Substitutions in an antibody Fv against a tail fiber assembly protein

The target, a tail fiber assembly protein from the Pseudomonas fluorescens group, or possibly one domain of it: MNVYYYLEENSGWYSDEFHGPRFIEGKPNPDTLIPLAAVEVTAADYERLKSLPTEGDENGYPVVAPPRTPTLEELLVVARAERDRLLVYATLRINPLQYAADVDEASEEDLALLKLWKKYSVAVSKTETKPGWPEAPQWPIPPVAIE

The starting antibody: VH: DVQLQESGPSLVKPSQTLSLTCSVTGDSVSSGQWSWIRKFPGNRLEYMGYVGEGDKMFYNPSLKSRISITRDTSKNQYYLDLNSVTTEDTATYYCANDDLEYWGQGTLVTVSA VL: DIVLTQSPATLSVTPGNSVSLSCRASQSVQFFLHWYQQKSHESPRLLIKFAFVLESGIPSRFSGSGSGTDFTLSINSVETEDFGMYFCQQDYLFPYTFGGGTKLEIK

Structure prediction before any mutation:
Amino acid sequence: MNVYYYLEENSGWYSDEFHGPRFIEGKPNPDTLIPLAAVEVTAADYERLKSLPTEGDENGYPVVAPPRTPTLEELLVVARAERDRLLVYATLRINPLQYAADVDEASEEDLALLKLWKKYSVAVSKTETKPGWPEAPQWPIPPVAIE
Amino acid sequence: DVQLQESGPSLVKPSQTLSLTCSVTGDSVSSGQWSWIRKFPGNRLEYMGYVGEGDKMFYNPSLKSRISITRDTSKNQYYLDLNSVTTEDTATYYCANDDLEYWGQGTLVTVSA
Amino acid sequence: DIVLTQSPATLSVTPGNSVSLSCRASQSVQFFLHWYQQKSHESPRLLIKFAFVLESGIPSRFSGSGSGTDFTLSINSVETEDFGMYFCQQDYLFPYTFGGGTKLEIK
């Protein structure tokens, strides 16, 4: 029966049949190509893991390499980029309304909407002070659905 | 400003080892992760693997341990060795930094008898 | 491996018109989806990281959206320098993978 080994340093697989057994009749085999640091792995785990990306656990035993979890820095980049997208969108809604007000062409509806978009913009800028930042930011609801 | 440049042979015979060098300026290969990617005819891209902190390396299992990625910090270079090549390994090979923001210009390697 | 399926394979557009390119992942990659442009005889150029974050120096006519499995790259008012190949790439689960690409060409 072939015996399988895993070396966490290179995520590599070794076996008695291909690399020579570590021991022959209880004595060290000097011709083995199995690294001393390699750990023995069950045949079932070898078959399951051999074609998957792997890493060593705290004992050097192979496990599936975990997917990434976001770092705090990455979460901040994403959260700040979303904040800035929302602020830019709010500015695009504010500017024509503000110009209409400035030239005395704004309706009562325009002025009310202008105030709502300004309040939205302020709320977006303060989202980083609210619970959930930056992992799950509590974005305010815009006055009109964002297209 | 980080710059990467691949160098090596453009023609390799089947069963030989494909060996490429990536020369890096503007950053040190002693830290971070340093990648190899290849593009096959037909515009398919394959991430091959990287060498990273503490000389830990992660290789795409599809390369079946034919791949070795190493670095030489004194020359600020890192290397790709791909063993036992076949015509299916004909591709343009790129080196790139860890977030794949900076890429080399690419080098076409043809595997042909 | 996570498979990224890009559609359409080829998109013909007259300069000045807007387009959207799709990338679908075989399982969630959260926001770890990035977009690249590659013109003939050039290396890939990073356009968008983390699904929607525009890389420094990339024109604002490029934008990205989506999360999880469905992602879109949009180009408003396509310019002649925008023609070429577009690839999505995930770095959520090793091995990292690329989509098959969308060729953007002049109509």
């Amino acid at each position: 029966m072939n015996v399988y080994y895993y070396l966490e340093e290179n995520s590599g697989w070794y076996s008695d049949e291909f690399h020579g057994p570590r021991f022959i009749e209880g004595k060290p085999n000097p011709d083995t190509l199995i690294p001393l640091a390699a750990v023995e792995v069950t045949a079932a785990d070898y078959e399951r893991l051999k074609s998957l990306p792997t890493e060593g656990d705290e004992n050097g035993y192979p496990v599936v390499a975990p997917p990434r979890t976001p770092t705090l820095e990455e979460l901040l980049v994403v959260a700040r980029a979303e904040r800035d997208r929302l602020l830019v969108y709010a500015t695009l809604r504010i500017n024509p309304l503000q110009y209409a007000a400035d030239v005395d062409e704004a309706s009562e509806e325009d002025l009310a909407l202008l105030k709502l978009w300004k309040k939205y913009s302020v709320a977006v800028s303060k989202t980083e002070t609210k619970p959930g930042w930056p992992e799950a930011p509590q974005w305010p609801i815009p006055p009109v659905a964002i297209e | 400003d980080v710059q990467l440049q691949e160098s090596g042979p453009s023609l390799v015979k089947p069963s030989q080892t494909l060996s490429l060098t990536c020369s890096v300026t503007g950053d040190s290969v002693s830290s971070g992760q340093w990648s190899w990617i290849r593009k096959f005819p037909g515009n398919r891209l394959e991430y091959m693997g990287y060498v990273g902190e503490g000389d830990k390396m992660f290789y795409n299992p599809s390369l079946k341990s034919r791949i070795s990625i190493t670095r030489d910090t004194s020359k600020n270079q890192y290397y790709l060795d791909l063993n036992s090549v076949t015509t299916e390994d004909t591709a343009t090979y790129y080196c790139a930094n860890d977030d794949l923001e900076y890429w080399g210009q690419g080098t076409l390697v043809t595997v042909s008898a | 491996d996570i498979v990224l399926t890009q559609s359409p394979a080829t998109l013909s557009v007259t300069p000045g018109n807007s387009v959207s390119l799709s990338c679908r992942a075989s399982q969630s990659v959260q926001f770890f989806l990035h977009w690249y442009q590659q013109k003939s005889h050039e290396s890939p150029r990073l356009l968008i990281k983390f699904a929607f974050v525009l890389e420094s120096g990339i024109p604002s006519r490029f934008s990205g959206s989506g999360s999880g499995t469905d992602f879109t790259l949009s180009i408003n008012s396509v310019e002649t320098e925008d023609f070429g190949m577009y690839f999505c790439q995930q770095d959520y689960l090793f091995p990292y993978t690329f989509g098959g690409g969308t060729k953007l060409e002049i109509k």

Antibody residues are marked HC (heavy chain) or LC (light chain) and numbered sequentially along each chain shown; unmarked residues are the target's. The LC starts against a target loop around Arg68 and the helix from Glu74 to Glu82, while the HC meets Asn10, Ser51 and Glu55.

Nothing here is measured: all structures and binding outcomes are computed predictions. Each variant is built from, and compared with, the best design so far, called the parent.

Problem. LC Phe31, in CDR-L1, rests on Pro70, Leu75 and Val78. Does the LC Phe31 to Tyr variant have less predicted affinity than the parent?

Solution. Yes, it has less. The tyrosine finds no steady contact and the antibody shifts. Its added hydroxyl probably suits this nonpolar patch poorly.

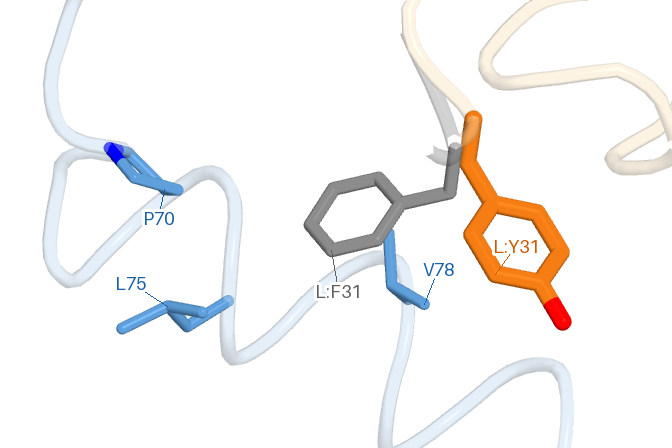
LC Phe31 to Tyr, with the old side chain gray, the new one orange, and target Pro70, Leu75 and Val78 blue. Dashes in these pictures mark polar contacts in a single prediction; some don't hold up in repeat predictions, and the text doesn't count them.

Problem. LC Asp91, in CDR-L3, forms a salt bridge with Arg68. Is the LC Asp91 to Ser variant predicted to bind less or more avidly?

Solution. About equally, so the parent stays. In a shifted pose, a hydrogen bond involving backbone links the serine to Arg68, perhaps offsetting the lost charge pair.

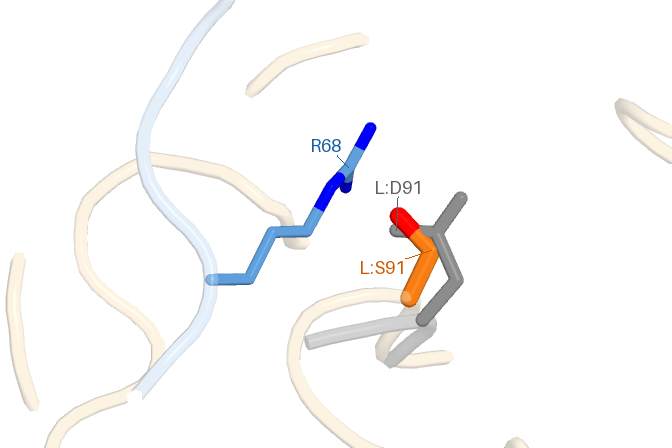
LC Asp91 to Ser beside Arg68, with the parent laid onto the new pose.

Problem. HC Met57, in CDR-H2, lies against Asn10. Is HC Met57 to Gln expected to strengthen, weaken or preserve binding?

Solution. It strengthens binding, by this prediction, and is carried forward. Glutamine keeps the Asn10 contact and adds a backbone-to-backbone hydrogen bond with Glu9. A polar side chain may let the backbone settle closer to this polar loop.

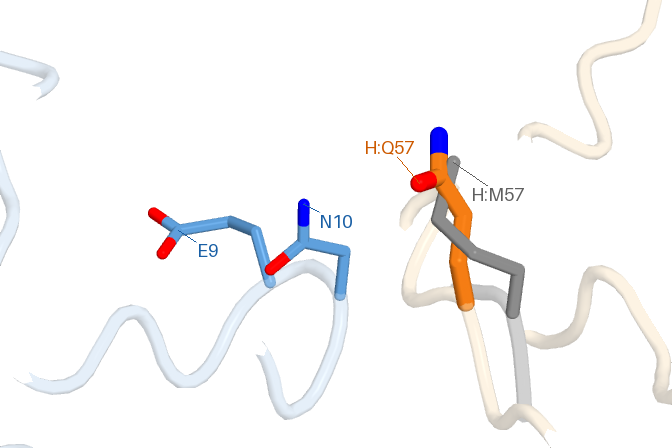
HC Met57 to Gln beside Glu9 and Asn10.

Problem. LC Phe52, in CDR-L2, touches Val78, Ala81 and Glu82. Is modelled binding worse or better with LC Phe52 to Ile?

Solution. Better, and this becomes the parent. Isoleucine touches the same residues while its neighbours adjust: LC Phe31 gains Glu74, LC Val53 trades Ala81 for Val78, and LC Phe50 loses Val77. The smaller, branched side chain probably fits the helix more snugly.

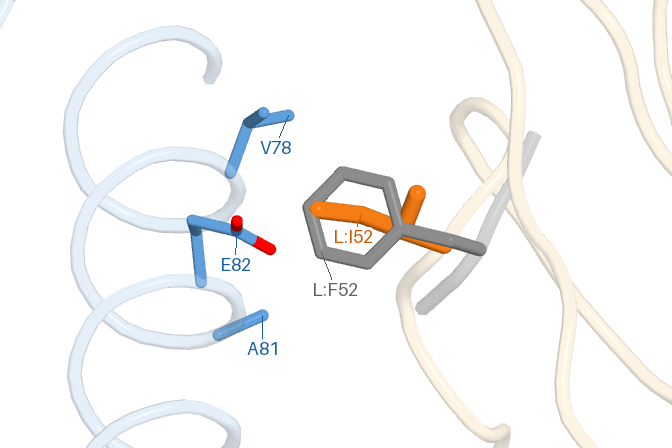
LC Phe52 to Ile beside Val78, Ala81 and Glu82.

Problem. A variant combines HC Ser31 to Asn, HC Asp55 to Asn, HC Phe58 to Met and HC Tyr59 to Gly. The first two have no steady contact; HC Phe58 grazes Ser11 and Glu55, and HC Tyr59 grazes Asn10. Does it retain less predicted affinity?

Solution. No, it holds more, and all four are kept. HC Met58 settles on Thr54 and HC Asn55 brushes Glu9, while the other two lack steady contacts. The flexible methionine may help, but no single substitution can be credited.

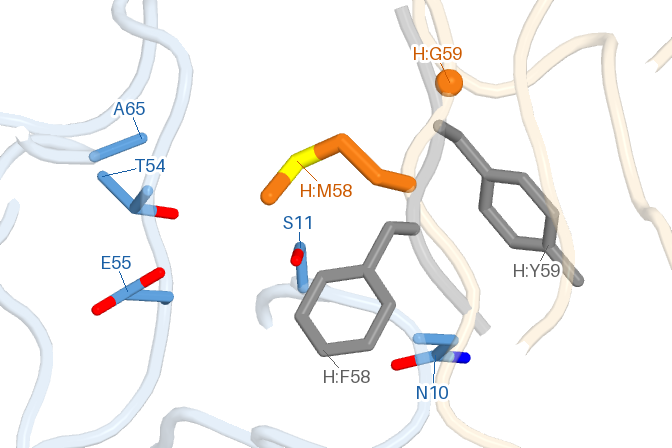
HC Phe58 to Met and HC Tyr59 to Gly near Asn10, Ser11, Thr54 and Glu55.

Problem. HC Asn55 brushes Glu9, while LC Phe32, LC Asp91 and LC Tyr92 all engage Arg68. With HC Asn55 to Met, LC Phe32 to Leu, LC Asp91 to Glu and LC Tyr92 to Phe, is the antibody predicted to bind less or more avidly?

Solution. Less avidly. The salt bridge and backbone hydrogen bond to Arg68 both survive, though LC Phe92 no longer packs against it. Such similar contacts do not clearly explain the decline.

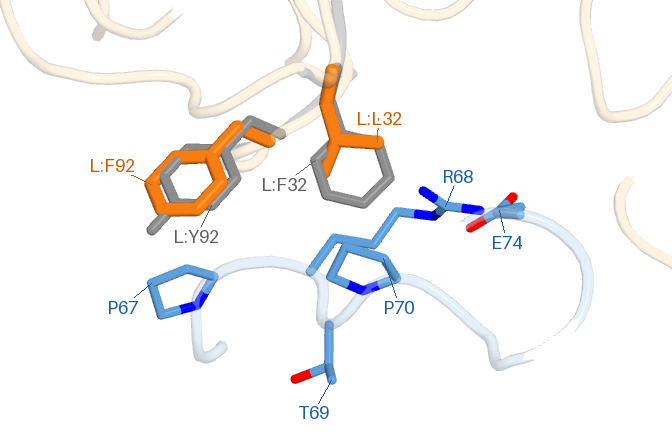
LC Phe32 to Leu and LC Tyr92 to Phe near Pro67, Arg68 and Pro70.

Problem. LC Leu93, in CDR-L3, leans on Pro67. Does LC Leu93 to Val strengthen, weaken or preserve computed binding?

Solution. It roughly preserves it, and the parent stays. Valine also reaches Pro67, so a smaller nonpolar group seems sufficient.

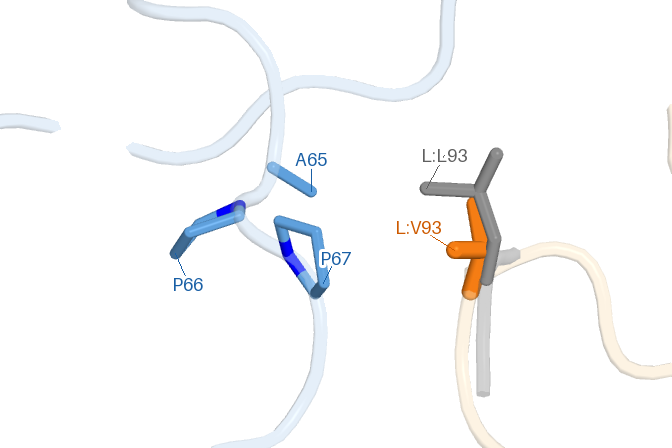
LC Leu93 to Val beside Ala65, Pro66 and Pro67.

Problem. HC Gln57 bonds to Glu9, HC Glu101 has no steady contact, LC Gln30 grazes Pro70, and LC Ile52 sits on the helix. Is predicted binding worse or better with HC Gln57 to Arg, HC Glu101 to Asp, LC Gln30 to Gly and LC Ile52 to Phe?

Solution. Worse. The Glu9 hydrogen bond disappears, as does a salt bridge from HC Lys56 to Glu8, and the helix contacts revert to their earlier arrangement. Any of these could contribute.

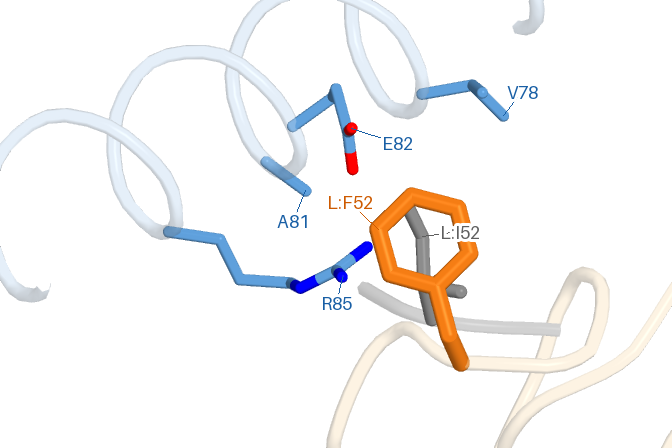
LC Ile52 to Phe beside Val78, Ala81, Glu82 and Arg85.

Problem. HC Gly54 has no steady contact, HC Gln57 holds Glu9 and Asn10, LC Leu93 touches Pro67, and LC Phe94 touches Pro53. Does a variant with HC Gly54 to Arg, HC Gln57 to Ala, LC Leu93 to Trp and LC Phe94 to Glu retain less modelled affinity?

Solution. Yes, it retains less. Both LC positions keep their partners, but HC Ala57 only skims Asn10, and the Glu9 hydrogen bond and Glu8 salt bridge are lost. A looser hold on that loop is a plausible cause.

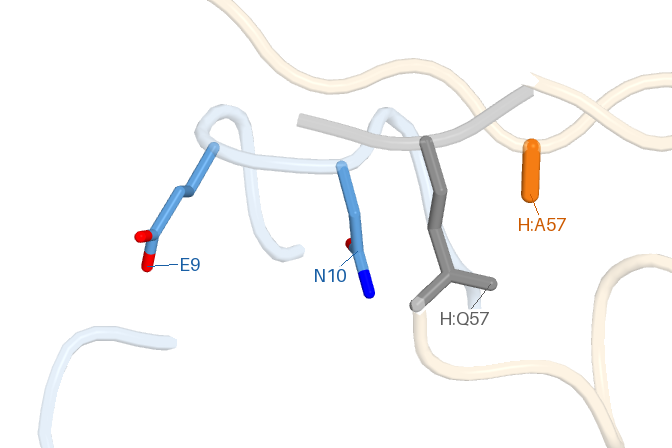
HC Gln57 to Ala beside Glu9 and Asn10.

Problem. LC Phe32, in CDR-L1, lies against Arg68 and Pro70. Would you expect the LC Phe32 to Asp variant to bind less or more avidly?

Solution. Far less avidly, by prediction. The antibody cannot be placed reliably, so its new contacts are unknown. A carboxylate apparently cannot replace the ring's broad surface, even beside an arginine.

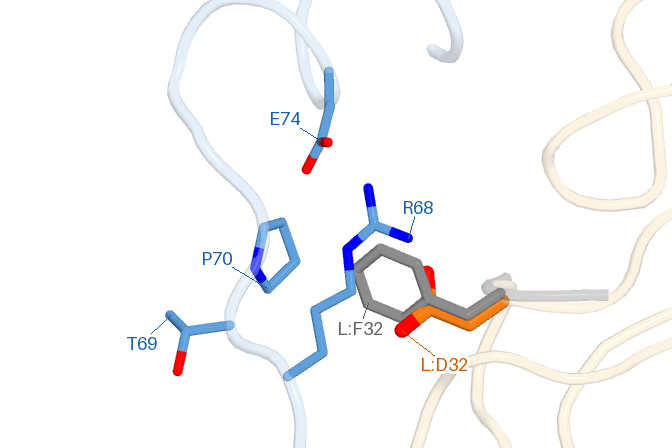
LC Phe32 to Asp, laid onto the parent's pose, near Arg68, Thr69, Pro70 and Glu74.

Problem. HC Asn55, in CDR-H2, just reaches Glu9. Does HC Asn55 to Asp strengthen, weaken or preserve predicted binding?

Solution. It leaves it about the same, and asparagine stays. Aspartate touches Glu9 just as lightly, suggesting that this position contributed little to the earlier four-substitution gain.

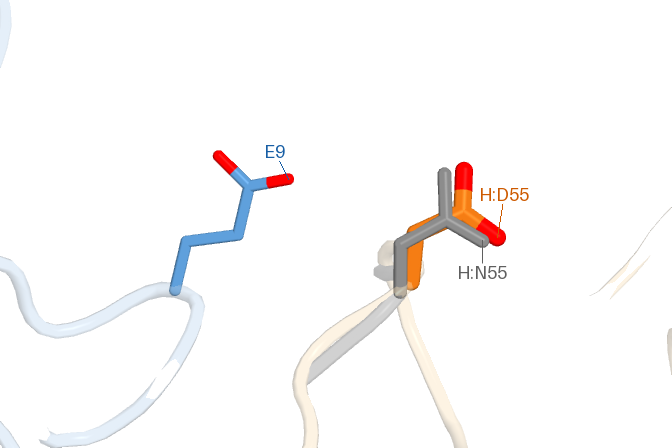
HC Asn55 to Asp beside Glu9.

Problem. LC Tyr92, in CDR-L3, covers Pro67 and Arg68 and shares a backbone-to-backbone hydrogen bond with Arg68. Is computed binding worse or better with LC Tyr92 to Pro?

Solution. Much worse. Proline keeps only Pro67; the hydrogen bond goes, along with the salt bridges to Arg68 and Glu8. Removing the aromatic ring and constraining the backbone probably distorts CDR-L3.

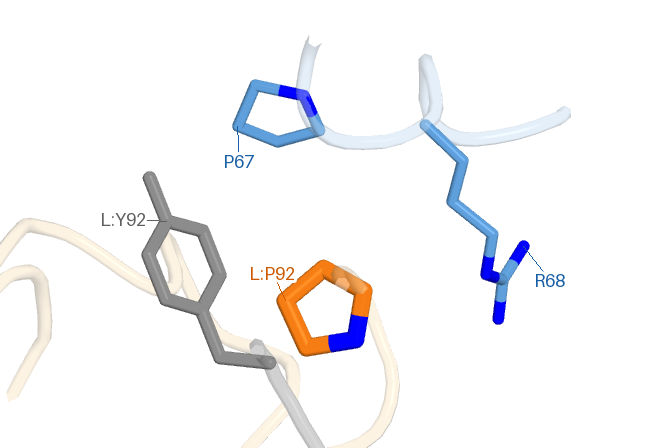
LC Tyr92 to Pro beside Pro67 and Arg68.

Problem. HC Gly54 lacks a steady partner, LC Ile52 meets the helix, LC Tyr92 holds Pro67 and Arg68, and LC Leu93 touches Pro67. Do HC Gly54 to Gln, LC Ile52 to Trp, LC Tyr92 to Trp and LC Leu93 to Met together leave less predicted affinity?

Solution. Yes, far less. The antibody shifts: LC Trp52 misses Val78, LC Trp92 touches Arg68 and Pro70 without the hydrogen bond, and LC Met93 has no steady contact. The tryptophans may be too bulky, though neither is tested alone.

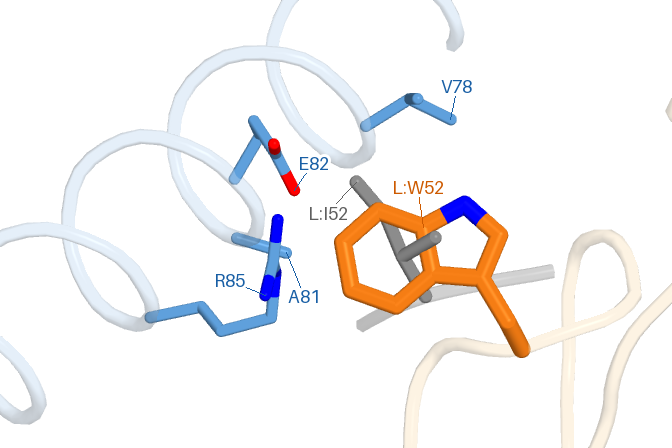
LC Ile52 to Trp beside Val78, Ala81, Glu82 and Arg85.

Problem. LC Phe50, in CDR-L2, rests on Glu74 and Val78. Is the LC Phe50 to Met variant modelled to bind less or more avidly?

Solution. About equally, and the parent stays. Methionine keeps both contacts and adds Val77, so nonpolar bulk seems to matter more here than a ring.

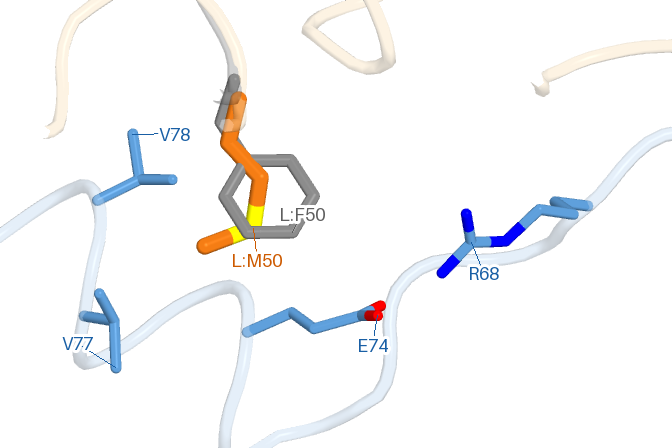
LC Phe50 to Met near Arg68, Glu74, Val77 and Val78.

Problem. LC Tyr92 still lies over Pro67 and bonds to Arg68. Is LC Tyr92 to Glu expected to strengthen, weaken or preserve binding?

Solution. It weakens binding greatly, by this prediction. Glutamate only grazes both residues, the antibody moves, and the HC bonds to Glu8 and Glu9 break. As with proline, lost aromatic packing probably unseats the loop, and a charge opposite to that of Arg68 does not compensate.

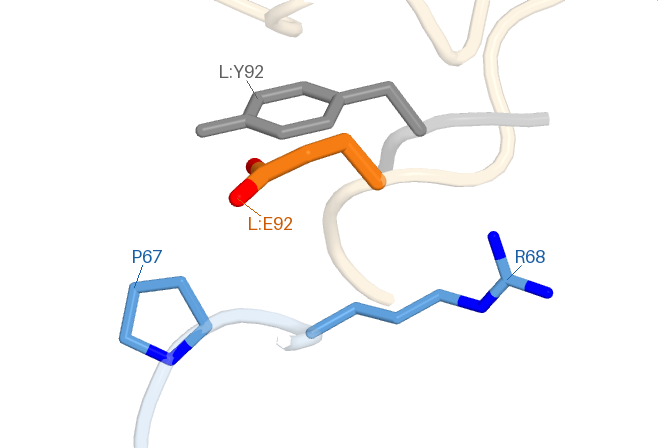
LC Tyr92 to Glu beside Pro67 and Arg68.

The best design carries HC Ser31 to Asn, HC Asp55 to Asn, HC Met57 to Gln, HC Phe58 to Met, HC Tyr59 to Gly and LC Phe52 to Ile, and is predicted to bind far better than the start, with a confidently modelled interface. Its sequence: VH: DVQLQESGPSLVKPSQTLSLTCSVTGDSVSNGQWSWIRKFPGNRLEYMGYVGEGNKQMGNPSLKSRISITRDTSKNQYYLDLNSVTTEDTATYYCANDDLEYWGQGTLVTVSA VL: DIVLTQSPATLSVTPGNSVSLSCRASQSVQFFLHWYQQKSHESPRLLIKFAIVLESGIPSRFSGSGSGTDFTLSINSVETEDFGMYFCQQDYLFPYTFGGGTKLEIK

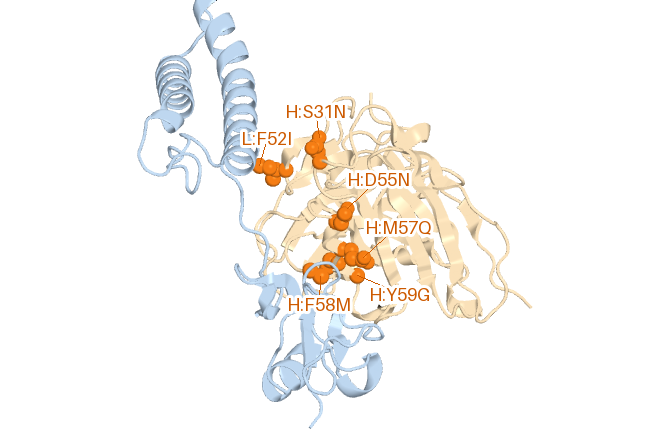
The final complex, with the target pale blue, the antibody pale orange, and side chains that differ from the start as orange spheres.

Against this target, the predictions favor aromatic rings at LC 32 and LC 92 around Pro67, Arg68 and Pro70, with the backbone hydrogen bond to Arg68 intact. Along the helix they favor nonpolar side chains: phenylalanine at LC 31, isoleucine at LC 52, and phenylalanine or methionine at LC 50. On the loop from Glu8 to Asn10 they favor HC Gln57, with HC Lys56 supplying a salt bridge beside it. LC 91 tolerates serine, LC 93 valine and HC 55 aspartate. They argue against a hydroxyl on the LC 31 ring, large aromatics at LC 52, proline at LC 92, and trading either ring beside Arg68 for an acidic residue.